Client: A tyrosine is the only aromatic residue in a helical site on my target, a UVR domain-containing protein from Sphingobacteriaceae.

Target: MNKKRNKQTLGLISRDGFFQPVSTLSVAGLEYASKSKAELREILEEKVKNEQYEDCALIRDELIKRS

Starting nanobody: QVQLVESGGGVVQPGRSLRLSCAASGFDINLYLMGWYRQAPGKQRELVARILPLNVSTNYADSVKGRFTISRDNSKNTMYLQMNSLKPEDTAVYYCAALILPFTGNPKTYWGQGTQVTVSS

A model of the two together, with the target as the first chain:
Amino acid sequence: MNKKRNKQTLGLISRDGFFQPVSTLSVAGLEYASKSKAELREILEEKVKNEQYEDCALIRDELIKRS
Amino acid sequence: QVQLVESGGGVVQPGRSLRLSCAASGFDINLYLMGWYRQAPGKQRELVARILPLNVSTNYADSVKGRFTISRDNSKNTMYLQMNSLKPEDTAVYYCAALILPFTGNPKTYWGQGTQVTVSS
């Protein structure tokens, strides 16, 4: 679990260290919030291959947060 | 409104190169799955190359690997297909396509009108 807490803010930290506060998380994208950028890129490729395009949009949005 | 306009096709000799362009409007090409397809007379349209959102990855048909390169220039909202070492079997109408994935509703594929590439001696 990559949850990080500072003195006043709860959030999650991804496997490769990207912190985001609870306010930027969505239920639909929560699975991807813990993944590293490298993992997200690999998963996106697999989701395109499997035609799971709703997940592609979620992964894209997560990657945009980290750019 | 979404619009895709291909250009750069023509008639060339085998072994030569062409660069196709797909100018897009109505959406940001960096955010969507895009690709090049081709259709030869009497054949079904087939995938040639595609590029994933945010340039995550590219895929190529086996028949063009090592010869064709897909790319995009986000500042011009334009996708490209660099076609090197062209062969007669590459002769086809080439189409660009974009899969638009809204957060609501069904995904929809948009097609350009196509540009003819003819490779003959």

Consultant: Every structure and outcome here is predicted, not measured. Numbering runs sequentially along each chain, with no antibody scheme. Each variant edits the best design so far and is compared with it. The starting nanobody has no reliable placement on the target.

Client: Is V56H with S57H, in CDR2, expected to keep, gain or lose binding?

Consultant: Likely to lose it. Neither design docks convincingly, so contacts cannot say why.

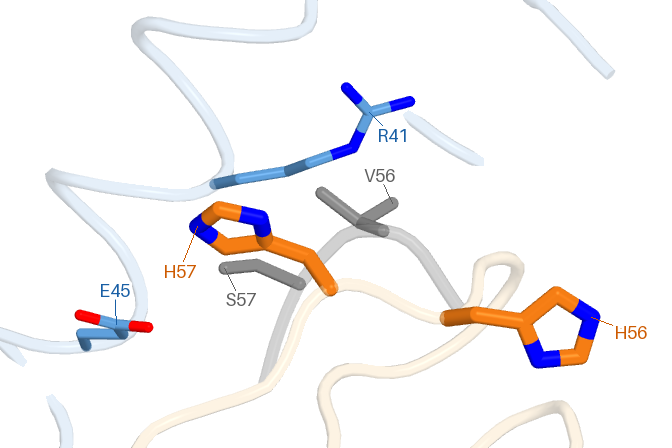
V56H and S57H, superposed, with old side chains gray, new ones orange and target R41 and E45 blue. Here and below, any dashes link polar atoms that lie close in one sampled model; only those that persist from model to model count as bonds in the text.

Client: P53A in CDR2 with L99W in CDR3 would impair recognition. True?

Consultant: True, as predicted. A rigid proline goes and a bulky ring arrives, but placement stays uncertain and neither edit can be singled out.

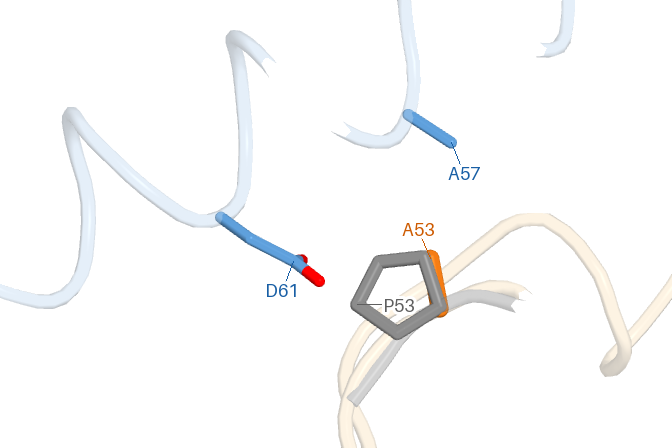
P53A, superposed, near target A57 and D61.

Client: Would S57G with F103P, in CDR3, be a step backward?

Consultant: More like standing still, computationally. No clear pose emerges, and the starting design stays.

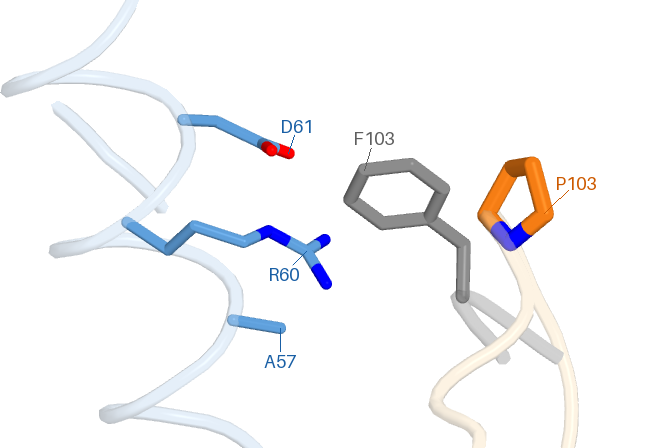
F103P near target A57, R60 and D61.

Client: Is P107S, in CDR3, a gain or a loss?

Consultant: A predicted gain, and it carries forward. The binder now has a credible pose, though the serine only grazes target Y53. Removing proline may free the loop to settle.

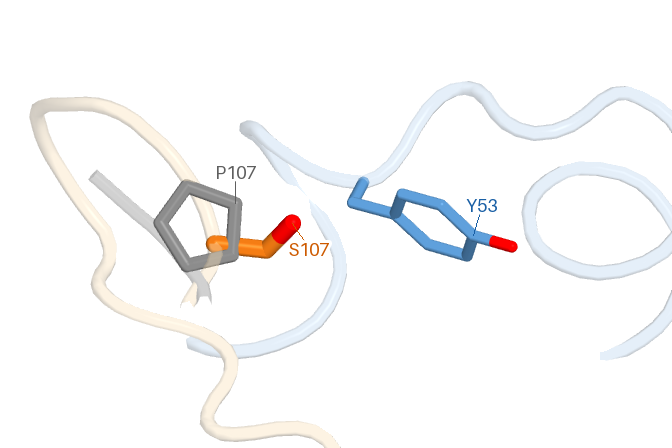
P107S beside target Y53.

Client: Does R50L, in CDR2, make a weaker binder?

Consultant: Yes, predicted to be far weaker. Arginine rests against target V48, and with leucine the pose becomes uncertain. Arginine's reach or charge may matter, even beside a nonpolar residue.

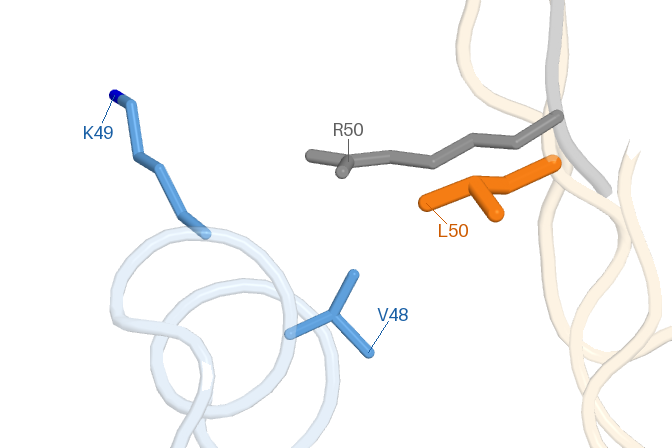
R50L near target V48 and K49.

Client: Should V56Y with P102E, in CDR3, keep, gain or lose binding?

Consultant: Likely to lose a great deal, with no dependable pose left. Valine lies against target R41 and L44, while proline skims target E54 and A57. Tyrosine may crowd its spot, or glutamate may repel that E54.

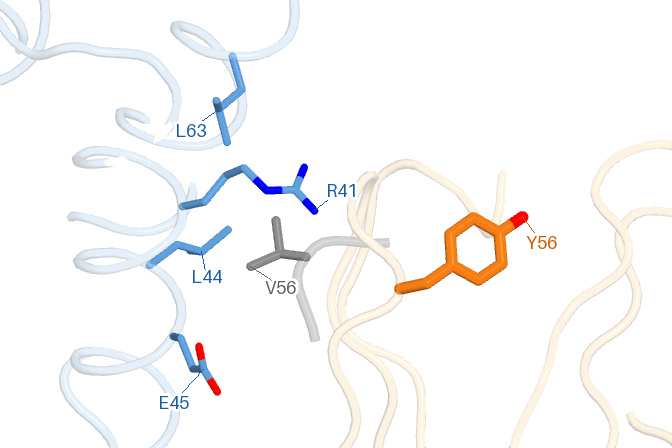
V56Y laid onto the earlier pose, near target R41, L44, E45 and L63.

Client: L99Y would impair recognition. True?

Consultant: True, recognition is expected to suffer. Leucine packs against target Y53, whereas the variant cannot be placed reliably. A second aromatic ring may fit poorly there.

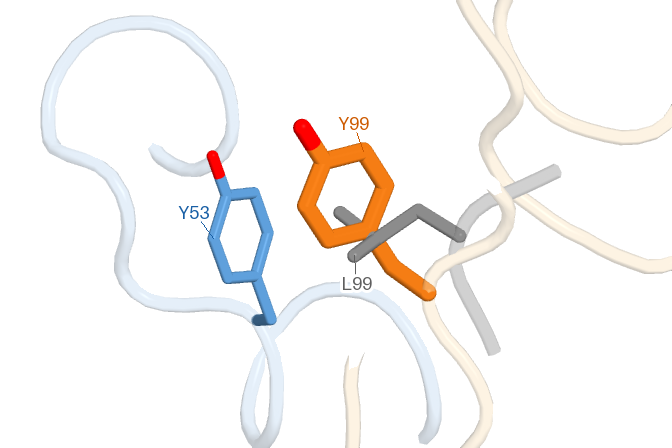
L99Y beside target Y53.

Client: Would P102S with F103P be a step backward?

Consultant: No, a large predicted step forward, and both edits stay. Position 103 keeps target L58 and trades target A28 for A57, while 102 remains peripheral. Binder L31 gains packing on target R60, and the V56 backbone hydrogen-bonds to target R41, although binder S57 loses its bond to target E45. Shifting the proline may reshape CDR3 and reseat the other loops.

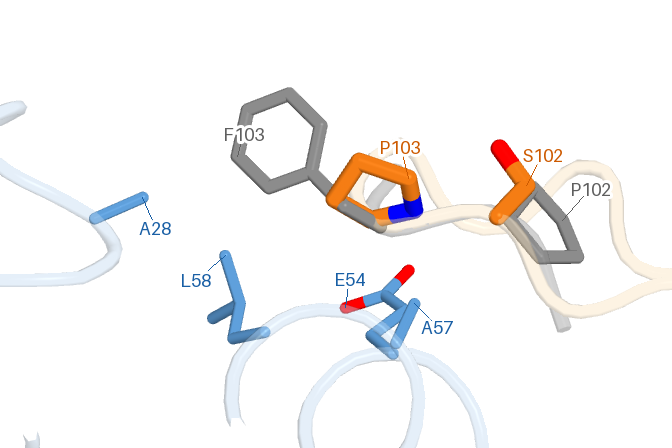
P102S and F103P near target A28, E54, A57 and L58.

Client: Is L54Y in CDR2, with P103K, a gain or a loss?

Consultant: A heavy predicted loss, with no trustworthy pose. Leucine covers target R60, L63 and I64, and proline covers target A57 and L58. Larger, more polar replacements may suit these mostly greasy patches badly.

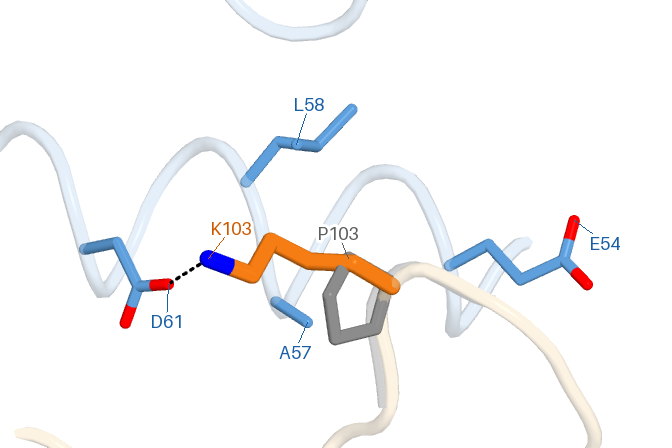
P103K near target E54, A57, L58 and D61.

Client: Does S107M weaken the binder?

Consultant: Yes, greatly, as modelled. Yet methionine packs against target Y53 and E54, where serine only brushes the tyrosine. Binder L33 also reaches that tyrosine, and binder S57 regains its bond to target E45. These added contacts do not explain the loss.

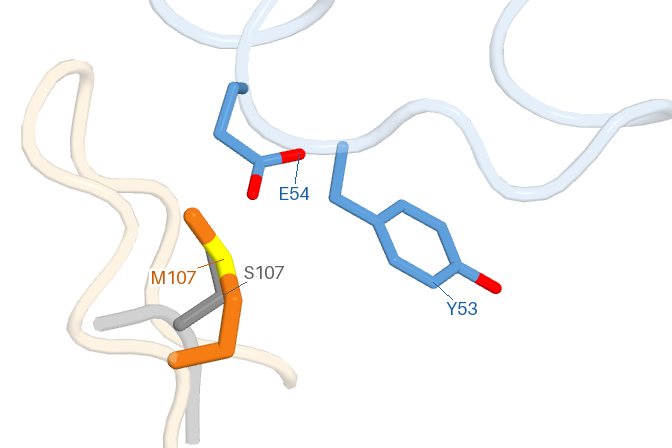
S107M beside target Y53 and E54.

Client: Is L31D in CDR1, with V56Q, expected to keep, gain or lose binding?

Consultant: Likely to lose much of it, and the docking becomes unclear. Leucine lies against target R60 and I64, valine against target R41 and L44, and each backbone hydrogen-bonds to its arginine. Polar replacements may undo the packing that supports those bonds.

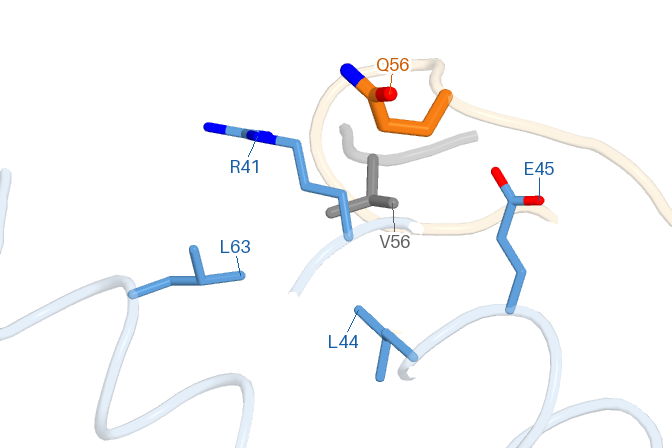
V56Q near target R41, L44, E45 and L63.

Client: L52F with V56I, both in CDR2, would impair recognition. True?

Consultant: True, and severely, by prediction. Phenylalanine keeps leucine's contacts with target L44, E45 and V48, but isoleucine loses target L44 and the backbone bond to target R41. Binder L31 and L54 stop packing against target R60, although binder S57 bonds to target E45. The added bulk may shift the binder.

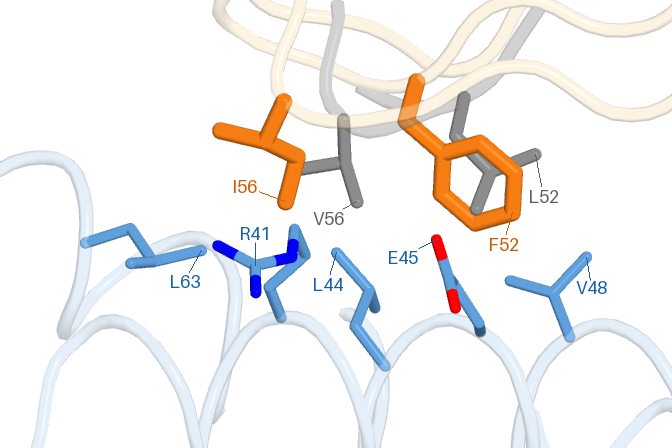
L52F and V56I near target R41, L44, E45 and V48.

Client: Would I100S with L101M, in CDR3, be a step backward?

Consultant: No, a predicted step forward, giving a new best design so far. Position 100 makes no lasting contact either way. Position 101 keeps target C56 and A57, leaves target Y53, and gains packing and a backbone hydrogen bond with target R60. Methionine's flexible reach may help, though the edits are not separated.

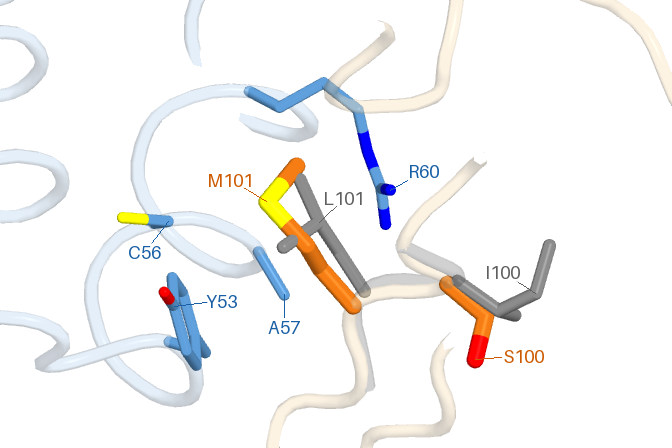
I100S and L101M near target Y53, C56, A57 and R60.

Client: Is P103N a gain or a loss?

Consultant: Seemingly neither, a predicted wash, so proline stays. Asparagine keeps target L58 but drops target A57, suggesting that the ring is dispensable in this design.

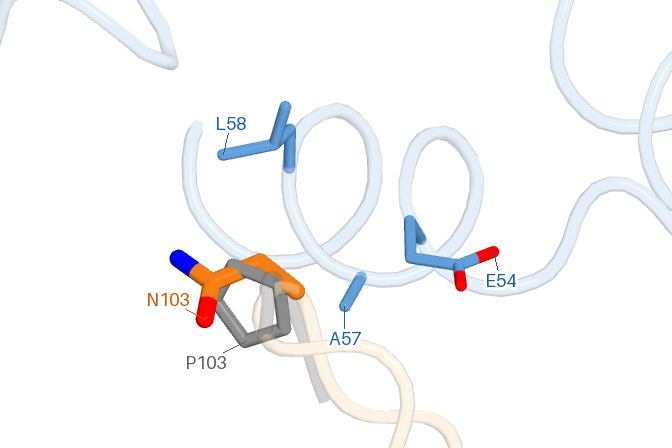
P103N near target E54, A57 and L58.

Client: Does M101E with S107D make a weaker binder?

Consultant: Yes, predicted to be much weaker, with no settled pose. Methionine's packing on target C56, A57 and R60 goes, as does serine's light touch on target Y53. Target E54 and D55 may also repel the new acids.

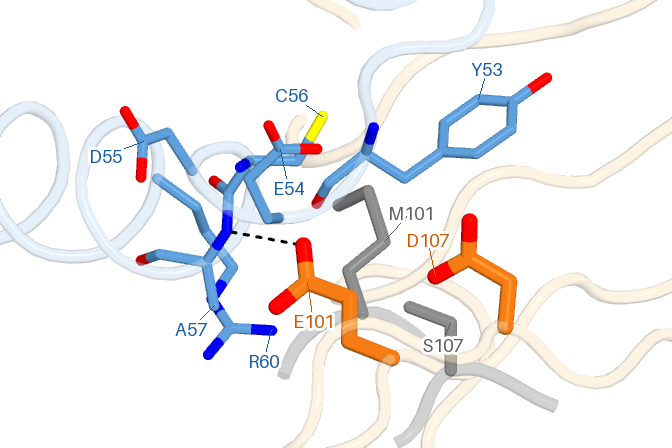
M101E and S107D near target Y53, E54, D55 and R60.

Client: Should L33H in CDR1, with L54V, keep, gain or lose binding?

Consultant: Likely to lose heavily, and placement turns unreliable. Binder L33 meets target V48, and binder L54 meets target R60, L63 and I64. Histidine may be too polar, or valine too short.

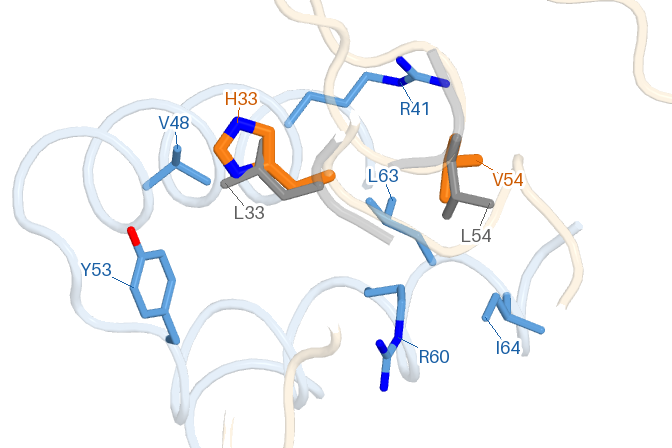
L33H and L54V near target V48, R60, L63 and I64.

Client: Would L52F with V56I be a step backward now that the binder carries S100 and M101?

Consultant: No, this time the prediction is a standstill, and the pair is not kept. Phenylalanine retains leucine's partners. Isoleucine trades target L44 and the bond to target R41 for packing on target K37 and L63. Binder L31 and L54 let go of target R60, but binder S57 engages target R41 and E45, and M101 reaches target Y53. Those gains may compensate, so the cost of an edit seems to depend on the other loops.

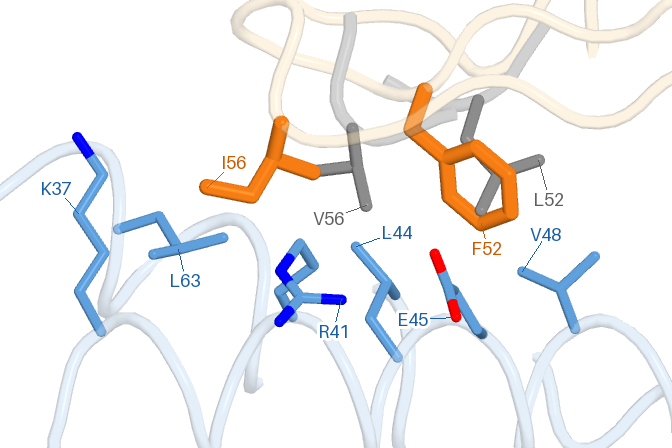
L52F and V56I near target K37, R41, L44, V48 and L63.

Client: Is P53Y with V56Y a gain or a loss?

Consultant: A large predicted loss. Position 53 extends from target R60 onto L63 and I64, while binder L54 loses both of those and binder L31 loses target I64. Position 56 keeps only its packing on target R41. The rings may displace better-fitting neighbours.

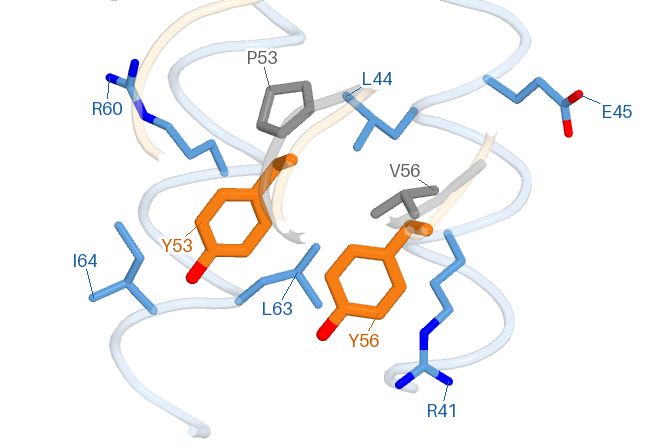
P53Y and V56Y near target R41, L44, R60, L63 and I64.

Client: Which design is best overall?

Consultant: The one carrying I100S, L101M, P102S, F103P and P107S. It is predicted to bind far better than the start, with moderate confidence in its interface.

Its sequence: QVQLVESGGGVVQPGRSLRLSCAASGFDINLYLMGWYRQAPGKQRELVARILPLNVSTNYADSVKGRFTISRDNSKNTMYLQMNSLKPEDTAVYYCAALSMSPTGNSKTYWGQGTQVTVSS

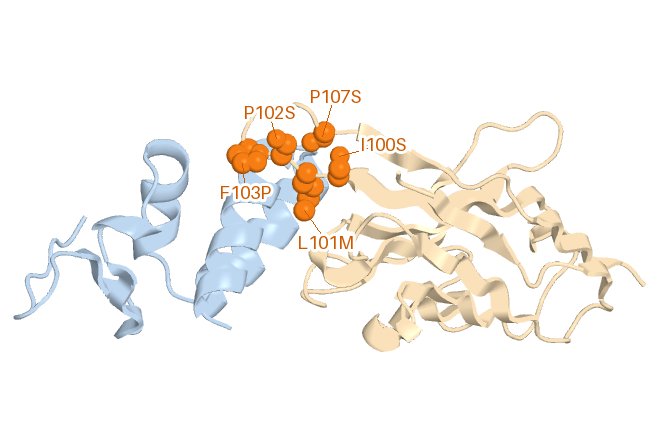
The final complex, with the target pale blue, the binder pale orange and side chains that differ from the start as orange spheres.

Client: What does this target want from a binder?

Consultant: The predictions favor medium-sized aliphatic side chains against its helices: binder L31 and L54 around target R60 and I64, binder L33 and L52 on target V48, binder V56 on target L44, and binder L99 on target Y53. They also favor keeping binder R50 beside target V48. Backbone hydrogen bonds tie binder L31 and M101 to target R60, and binder V56 to target R41.

In CDR3, they favor serine at 107, flexible M101 together with S100, and S102 followed by proline or asparagine. They disfavor tyrosine at 99 and methionine at 107. Judging only from paired edits, they also disfavor tyrosines at 53, 54 and 56, polar replacements for the packing leucines and valine, and acids near target E54.